# A nanobody against a Vibrio SAM-dependent methyltransferase

The nanobody covers a patch of strands, loops and helix on a SAM-dependent methyltransferase from Vibrio, where aromatic side chains lie among charged ones. All structures and changes in binding described here are computed, and none has been checked by experiment.

Target: MKENKVVTSVPQGYRSSGRDDMLEFMPEIYKTVLEIGCGEGEFSKNLNQFVEYWGVEPDADAIALGRDKNSRANFLEGLFPNIEKELPDRYFDVIVCNDIIEHVENTDELFKYFRKKLKKDGCLVASIPNIRHISHLKEMLVFKDWEYKDSGILDRTHLRFFTQKSILTLLERNHFEIIRIKGINSIYGDKEKSISWIKSILKYSIPIFIFGQDIQYMQFGLQARIKEEC

Starting nanobody: QVQLVESGGGLVQPGGSLRLSCAASGFTISDFVMGWYRQAPGKQRELVARFFPNGFALYADSVKGRFTISGDNAKNTVYLQMNSLKPEDTAVYYCNALLFGSGTYGTGAEYWGQGTQVTVSS

Numbering runs sequentially along each chain, without an antibody scheme. Every mutation is made in the binder, on the best design so far, called the template.

## CDR2 and the base of CDR3

How would Phe52 to Leu and Leu99 to Asn change the interaction with the target?

Prediction: They would weaken it. In CDR2, Phe52 lies against target Glu52 and Trp54. Leucine keeps Trp54 but trades Glu52 for target Pro88 and Tyr91, while binder Asn54 loses Tyr91. In CDR3, Asn99 gives up a faint contact with target Phe50. Either mutation could be responsible.

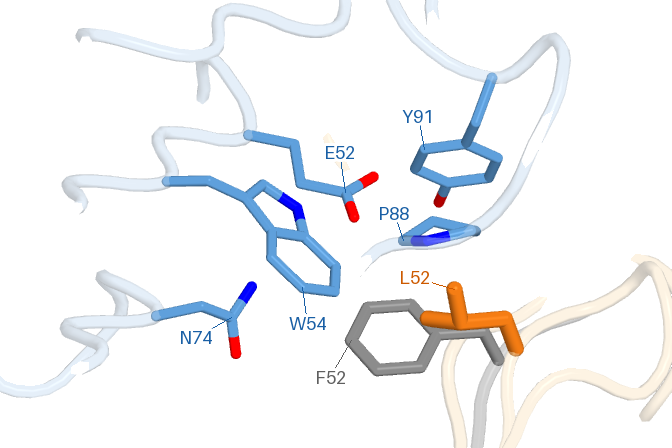
Phe52 to Leu, with the old side chain gray, the new one orange, and target Glu52, Trp54, Asn74, Pro88 and Tyr91 blue. Only one of the repeated predictions is pictured each time, with dashes for its possible hydrogen bonds; the text goes by what most predictions agree on, which may be fewer bonds.

## CDR3 along the target's loops

Are Gly101 to Arg and Gly106 to Ala a help, a hindrance, or neither?

Prediction: A help, and this design becomes the template. Position 101 keeps its backbone hydrogen bond with target Phe50. Ala106 forms a backbone hydrogen bond to target Asn48, which glycine only grazes. Replacing two flexible glycines may also steady the loop.

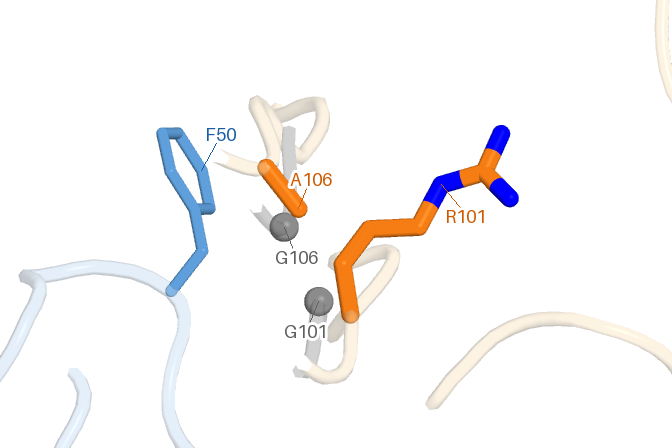
Gly101 to Arg and Gly106 to Ala, with target Phe50.

Do Arg101 to Gln and Thr104 to Leu hurt binding?

Prediction: No, they are essentially neutral, and the template stays. The backbone bond from position 101 to target Phe50 survives the change of side chain. Position 104 exchanges a backbone bond to target Asn48 for a light touch on target Glu28.

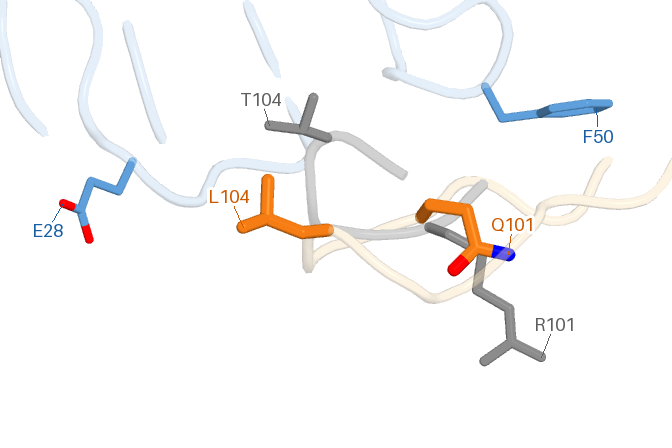
Arg101 to Gln and Thr104 to Leu, with target Glu28 and Phe50.

What would Thr104 to Val and Gly108 to Pro do to the interaction?

Prediction: They would weaken it greatly. Val104 loses the backbone bond to target Asn48, although Pro108 meets target Phe50 more fully than glycine does. The previous design loses the same bond without net cost, so suspicion falls on proline's restricted backbone, without proof.

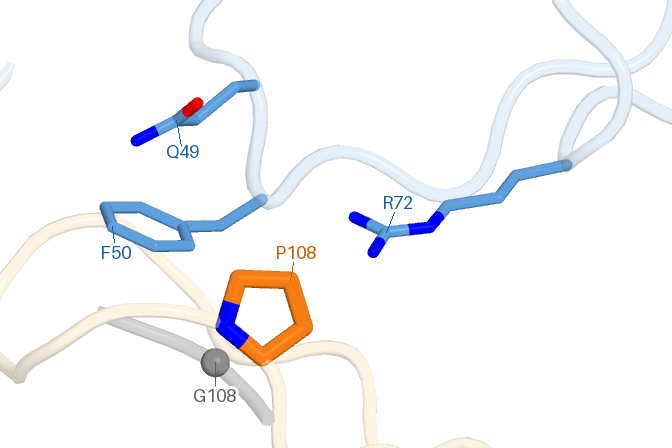
Gly108 to Pro, with target Gln49, Phe50 and Arg72.

What is the verdict on Phe100 to Arg and Gly103 to Ser: help, hindrance, or neither?

Prediction: A large hindrance. In the template, Phe100 rests against target Lys31, Phe50, Val51 and Glu52, while Gly103 skims target Ile29, Tyr30 and Asn48. The new design cannot be placed reliably on the target. Swapping a well-packed ring for a charge is a plausible cause.

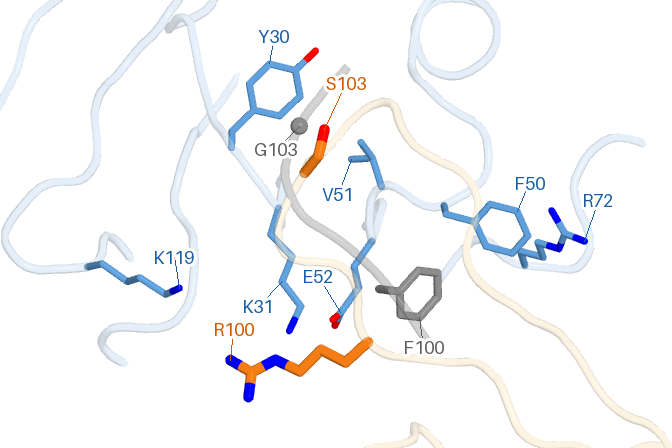
Phe100 to Arg and Gly103 to Ser, laid onto the template's pose near target Tyr30, Lys31, Phe50, Val51 and Glu52.

## Side chains of CDR2 and CDR3

Does binding suffer with Leu58 to Gln and Tyr105 to Gly?

Prediction: Yes, severely. Leu58 in CDR2 covers target Trp54 and Asn74, whereas Tyr105 only brushes target Asn48. No dependable binding position emerges after the change. Polar glutamine may suit the tryptophan poorly, and glycine may loosen CDR3.

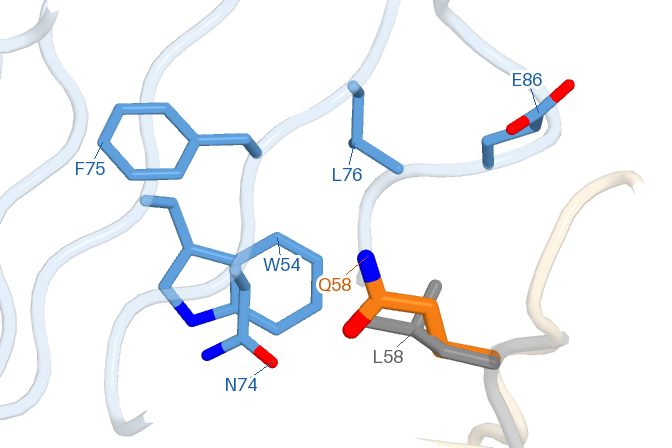
Leu58 to Gln, with target Trp54, Asn74, Phe75, Leu76 and Glu86.

How would Phe100 to Glu and Ala106 to Asp affect the interaction?

Prediction: They would weaken it sharply. Acids replace both the ring beside target Phe50 and Val51 and the alanine whose backbone bonds to target Asn48. The new contacts are uncertain, but drawing charged groups out of water is generally costly.

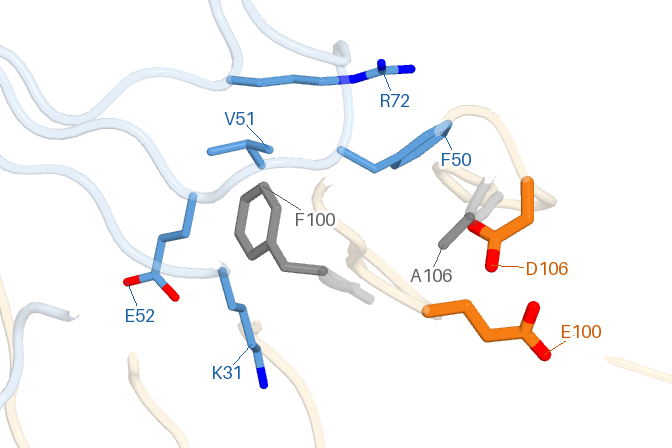
Phe100 to Glu and Ala106 to Asp, laid onto the template's pose near target Lys31, Phe50, Val51 and Glu52.

Would Phe100 to Ser and Glu110 to Arg help, hinder, or do neither?

Prediction: They would hinder binding greatly, leaving no trustworthy model of the complex. Serine is too small to fill the ring's place. Glu110 forms a salt bridge with target Arg72, so reversing its charge probably turns attraction into repulsion.

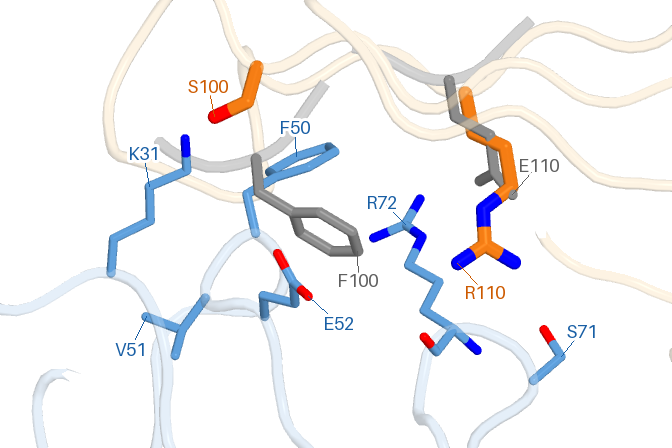
Phe100 to Ser and Glu110 to Arg, laid onto the template's pose near target Phe50, Val51, Glu52 and Arg72.

Do Phe52 to Ser and Ser102 to Ala cost any binding?

Prediction: Yes, a great deal, and the nanobody's placement becomes uncertain. Ser102 has only glancing contact with target Ile29, Tyr30 and Lys31. Removing the ring from target Glu52 and Trp54 seems the likelier cause, consistent with the earlier leucine design.

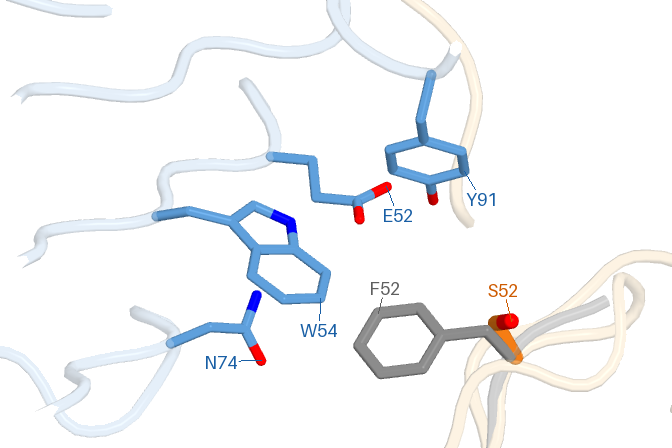
Phe52 to Ser, laid onto the template's pose near target Glu52, Trp54, Asn74 and Tyr91.

## Along the CDR3 loop

How would Gly103 to Leu and Gly108 to Asp alter the interaction?

Prediction: They would weaken it greatly. Gly103 sits lightly against target Ile29, Tyr30 and Asn48, and Gly108 against target Phe50. These sparse contacts do not explain the loss, and the new ones cannot be assigned. Both designs replacing Gly108 fare badly, so its flexibility may matter.

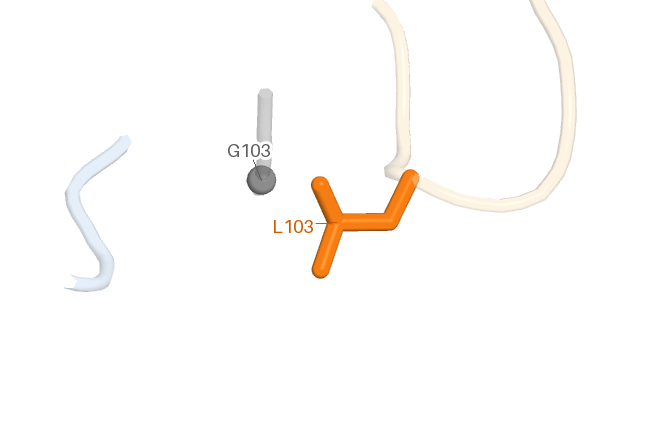
Gly103 to Leu, laid onto the template's pose, with no target residue near enough to draw.

Is Arg101 to Gln with Tyr105 to Thr a help, a hindrance, or neither?

Prediction: A help, and both mutations enter the template. Gln101 retains the backbone bond with target Phe50. Thr105 loses tyrosine's faint contact with target Asn48, and binder Thr104 loses its bond to that residue. The contacts do not account for the gain.

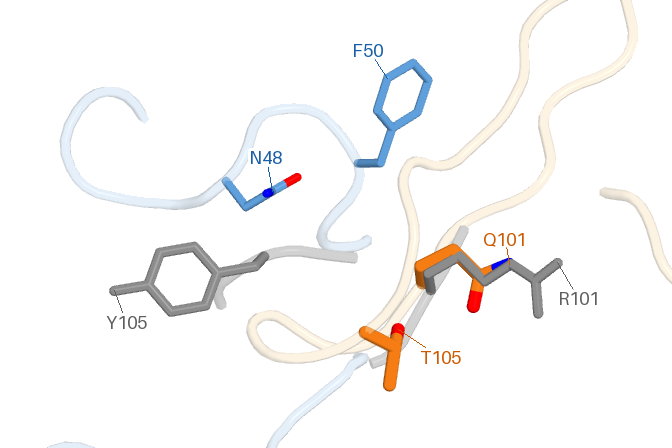
Arg101 to Gln and Tyr105 to Thr, with target Asn48 and Phe50.

Do Leu98 to Met and Gln101 to Gly hurt binding?

Prediction: Yes, binding suffers. Met98 leans on target Arg72 as leucine does, and Gly101 keeps the backbone bond with target Phe50. With the same partners before and after, a looser loop or a poorer methionine fit is only a guess.

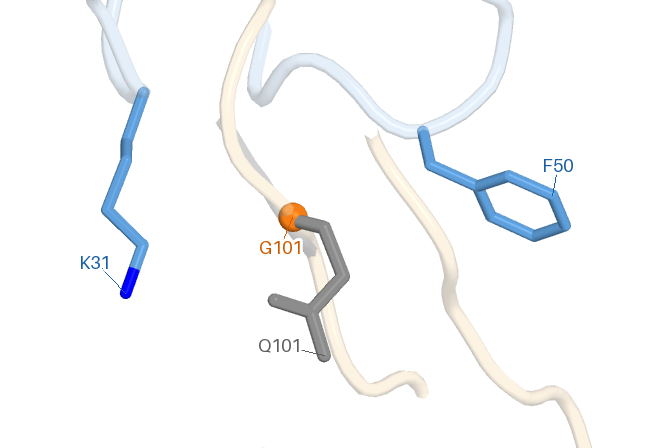
Gln101 to Gly, with target Lys31 and Phe50.

## Contacts across the three CDRs

What would Phe56 to Val and Ala109 to Asp do to the interaction?

Prediction: They would weaken it severely, with no reliable bound arrangement. Phe56 in CDR2 spans target Trp54, Glu86, Leu87 and Pro88, a surface probably too broad for valine. Aspartate also adds a charge where Ala109 just reaches target Phe50.

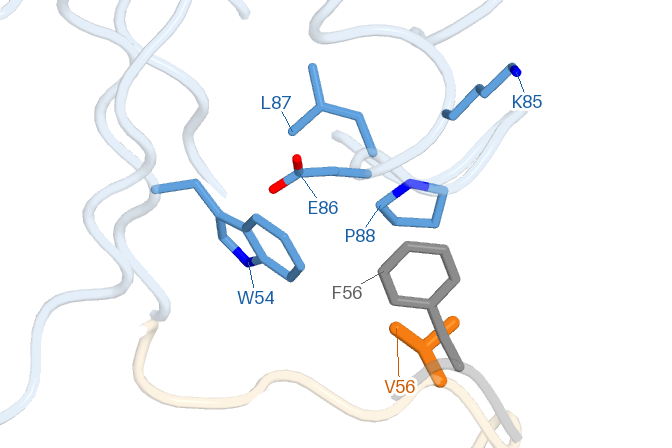
Phe56 to Val, with target Trp54, Lys85, Glu86, Leu87 and Pro88.

What is the verdict on Val33 to Thr and Gly103 to Gln: help, hindrance, or neither?

Prediction: A help, and both are carried forward. In this template, Gly103 shares a backbone hydrogen bond with target Tyr30. Gln103 keeps it, adds hydrogen bonds with target Tyr30 and Asn48, and nestles against those two, Leu47 and Val51. In CDR1, Thr33 drops a marginal contact with target Glu52, while elsewhere binder Phe52 gains target Asn74. Glutamine's polar network is the likelier contributor, though it is not tested alone.

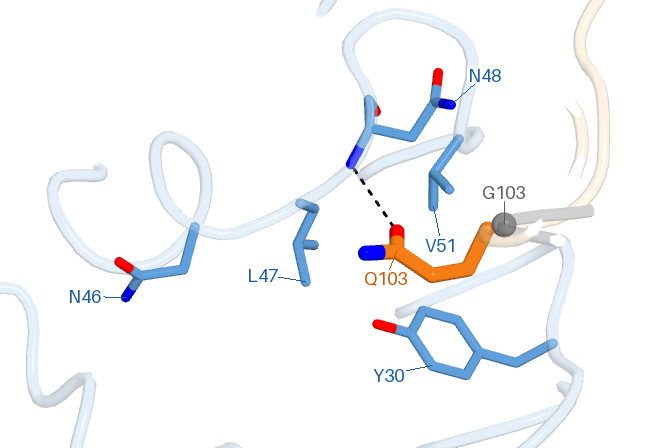
Gly103 to Gln, with target Tyr30, Asn46, Leu47, Asn48 and Val51.

Does binding suffer with Phe100 to Tyr and Gln103 to Asn?

Prediction: No, it improves, and this design becomes the template. Tyr100 loses contact with target Phe50 but stays against Val51 and Glu52, and its hydroxyl bonds to target Asn74 and the backbone of Arg72. The shorter Asn103 leaves target Leu47 and Val51 and lies against Ile29 and Tyr30. Its side chain bonds to the target backbone at Glu28 and Tyr30, while its own backbone still bonds to Tyr30 and Asn48. Either set of new bonds could explain the gain.

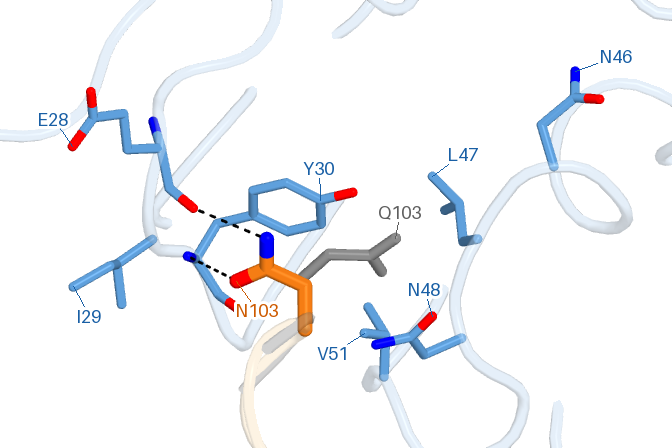
Gln103 to Asn, with target Glu28, Ile29, Tyr30, Leu47, Asn48 and Val51.

How would Leu98 to Asn and Tyr100 to Leu change the interaction?

Prediction: They would weaken it. Leu98 rests on target Phe50 and Arg72, whereas asparagine only grazes Arg72. Leu100 meets target Lys31 and Glu52 but lacks tyrosine's hydrogen bonds. Bonds from binder Tyr37 to target Ser71 and from binder Gln101 to target Phe50 also disappear. Gains, including a bond from binder Thr33 to target Glu52, apparently do not compensate.

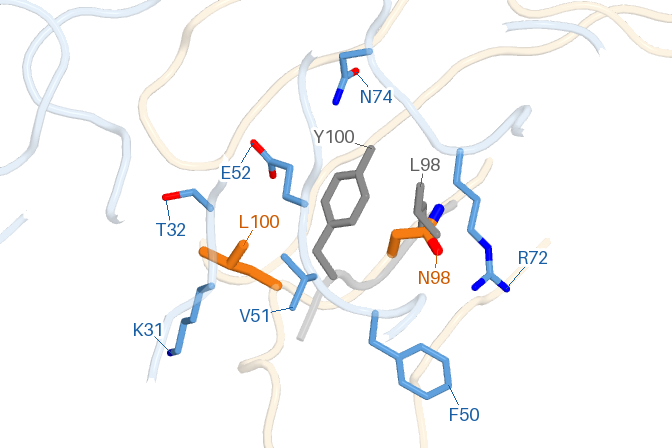
Tyr100 to Leu and Leu98 to Asn, with target Lys31, Phe50, Glu52, Arg72 and Asn74.

## The whole interface

The best design carries Val33 to Thr, Phe100 to Tyr, Gly101 to Gln, Gly103 to Asn, Tyr105 to Thr and Gly106 to Ala. It is predicted to bind far better than the starting nanobody, with a confidently modelled interface.

Best design: QVQLVESGGGLVQPGGSLRLSCAASGFTISDFTMGWYRQAPGKQRELVARFFPNGFALYADSVKGRFTISGDNAKNTVYLQMNSLKPEDTAVYYCNALLYQSNTTATGAEYWGQGTQVTVSS

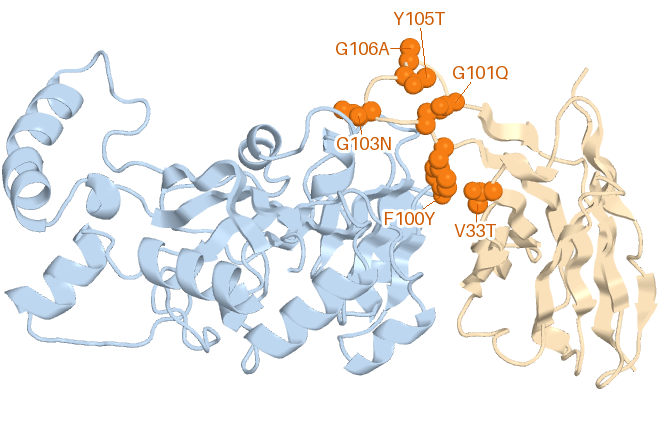
The final complex, with the target pale blue, the binder pale orange, and side chains that differ from the start as orange spheres.

## What this target wants from a binder

Because the mutations come in pairs, preferences at single positions are inferences. In CDR2, the predictions favor aromatic Phe52 and Phe56 and nonpolar Leu58 around target Trp54. Binder Arg50 bonds to the target backbone from Ser71 to Ala73, and binder Lys64 pairs with target Glu86, though neither is varied.

In CDR3, they favor leucine at 98, an aromatic ring at 100, preferably tyrosine, and an amide at 103 to bond with the target loop around Tyr30. An acid at 110 complements target Arg72. Position 101 bonds through its backbone, yet designs with glutamine or arginine there fare better than their glycine counterparts.

The predictions argue against shrinking the binder's rings at 52, 56 and 100, making Leu58 or Leu98 polar, reversing the charge of Glu110, or replacing Gly108. Every design that adds an acid to CDR3 is also predicted to bind far worse.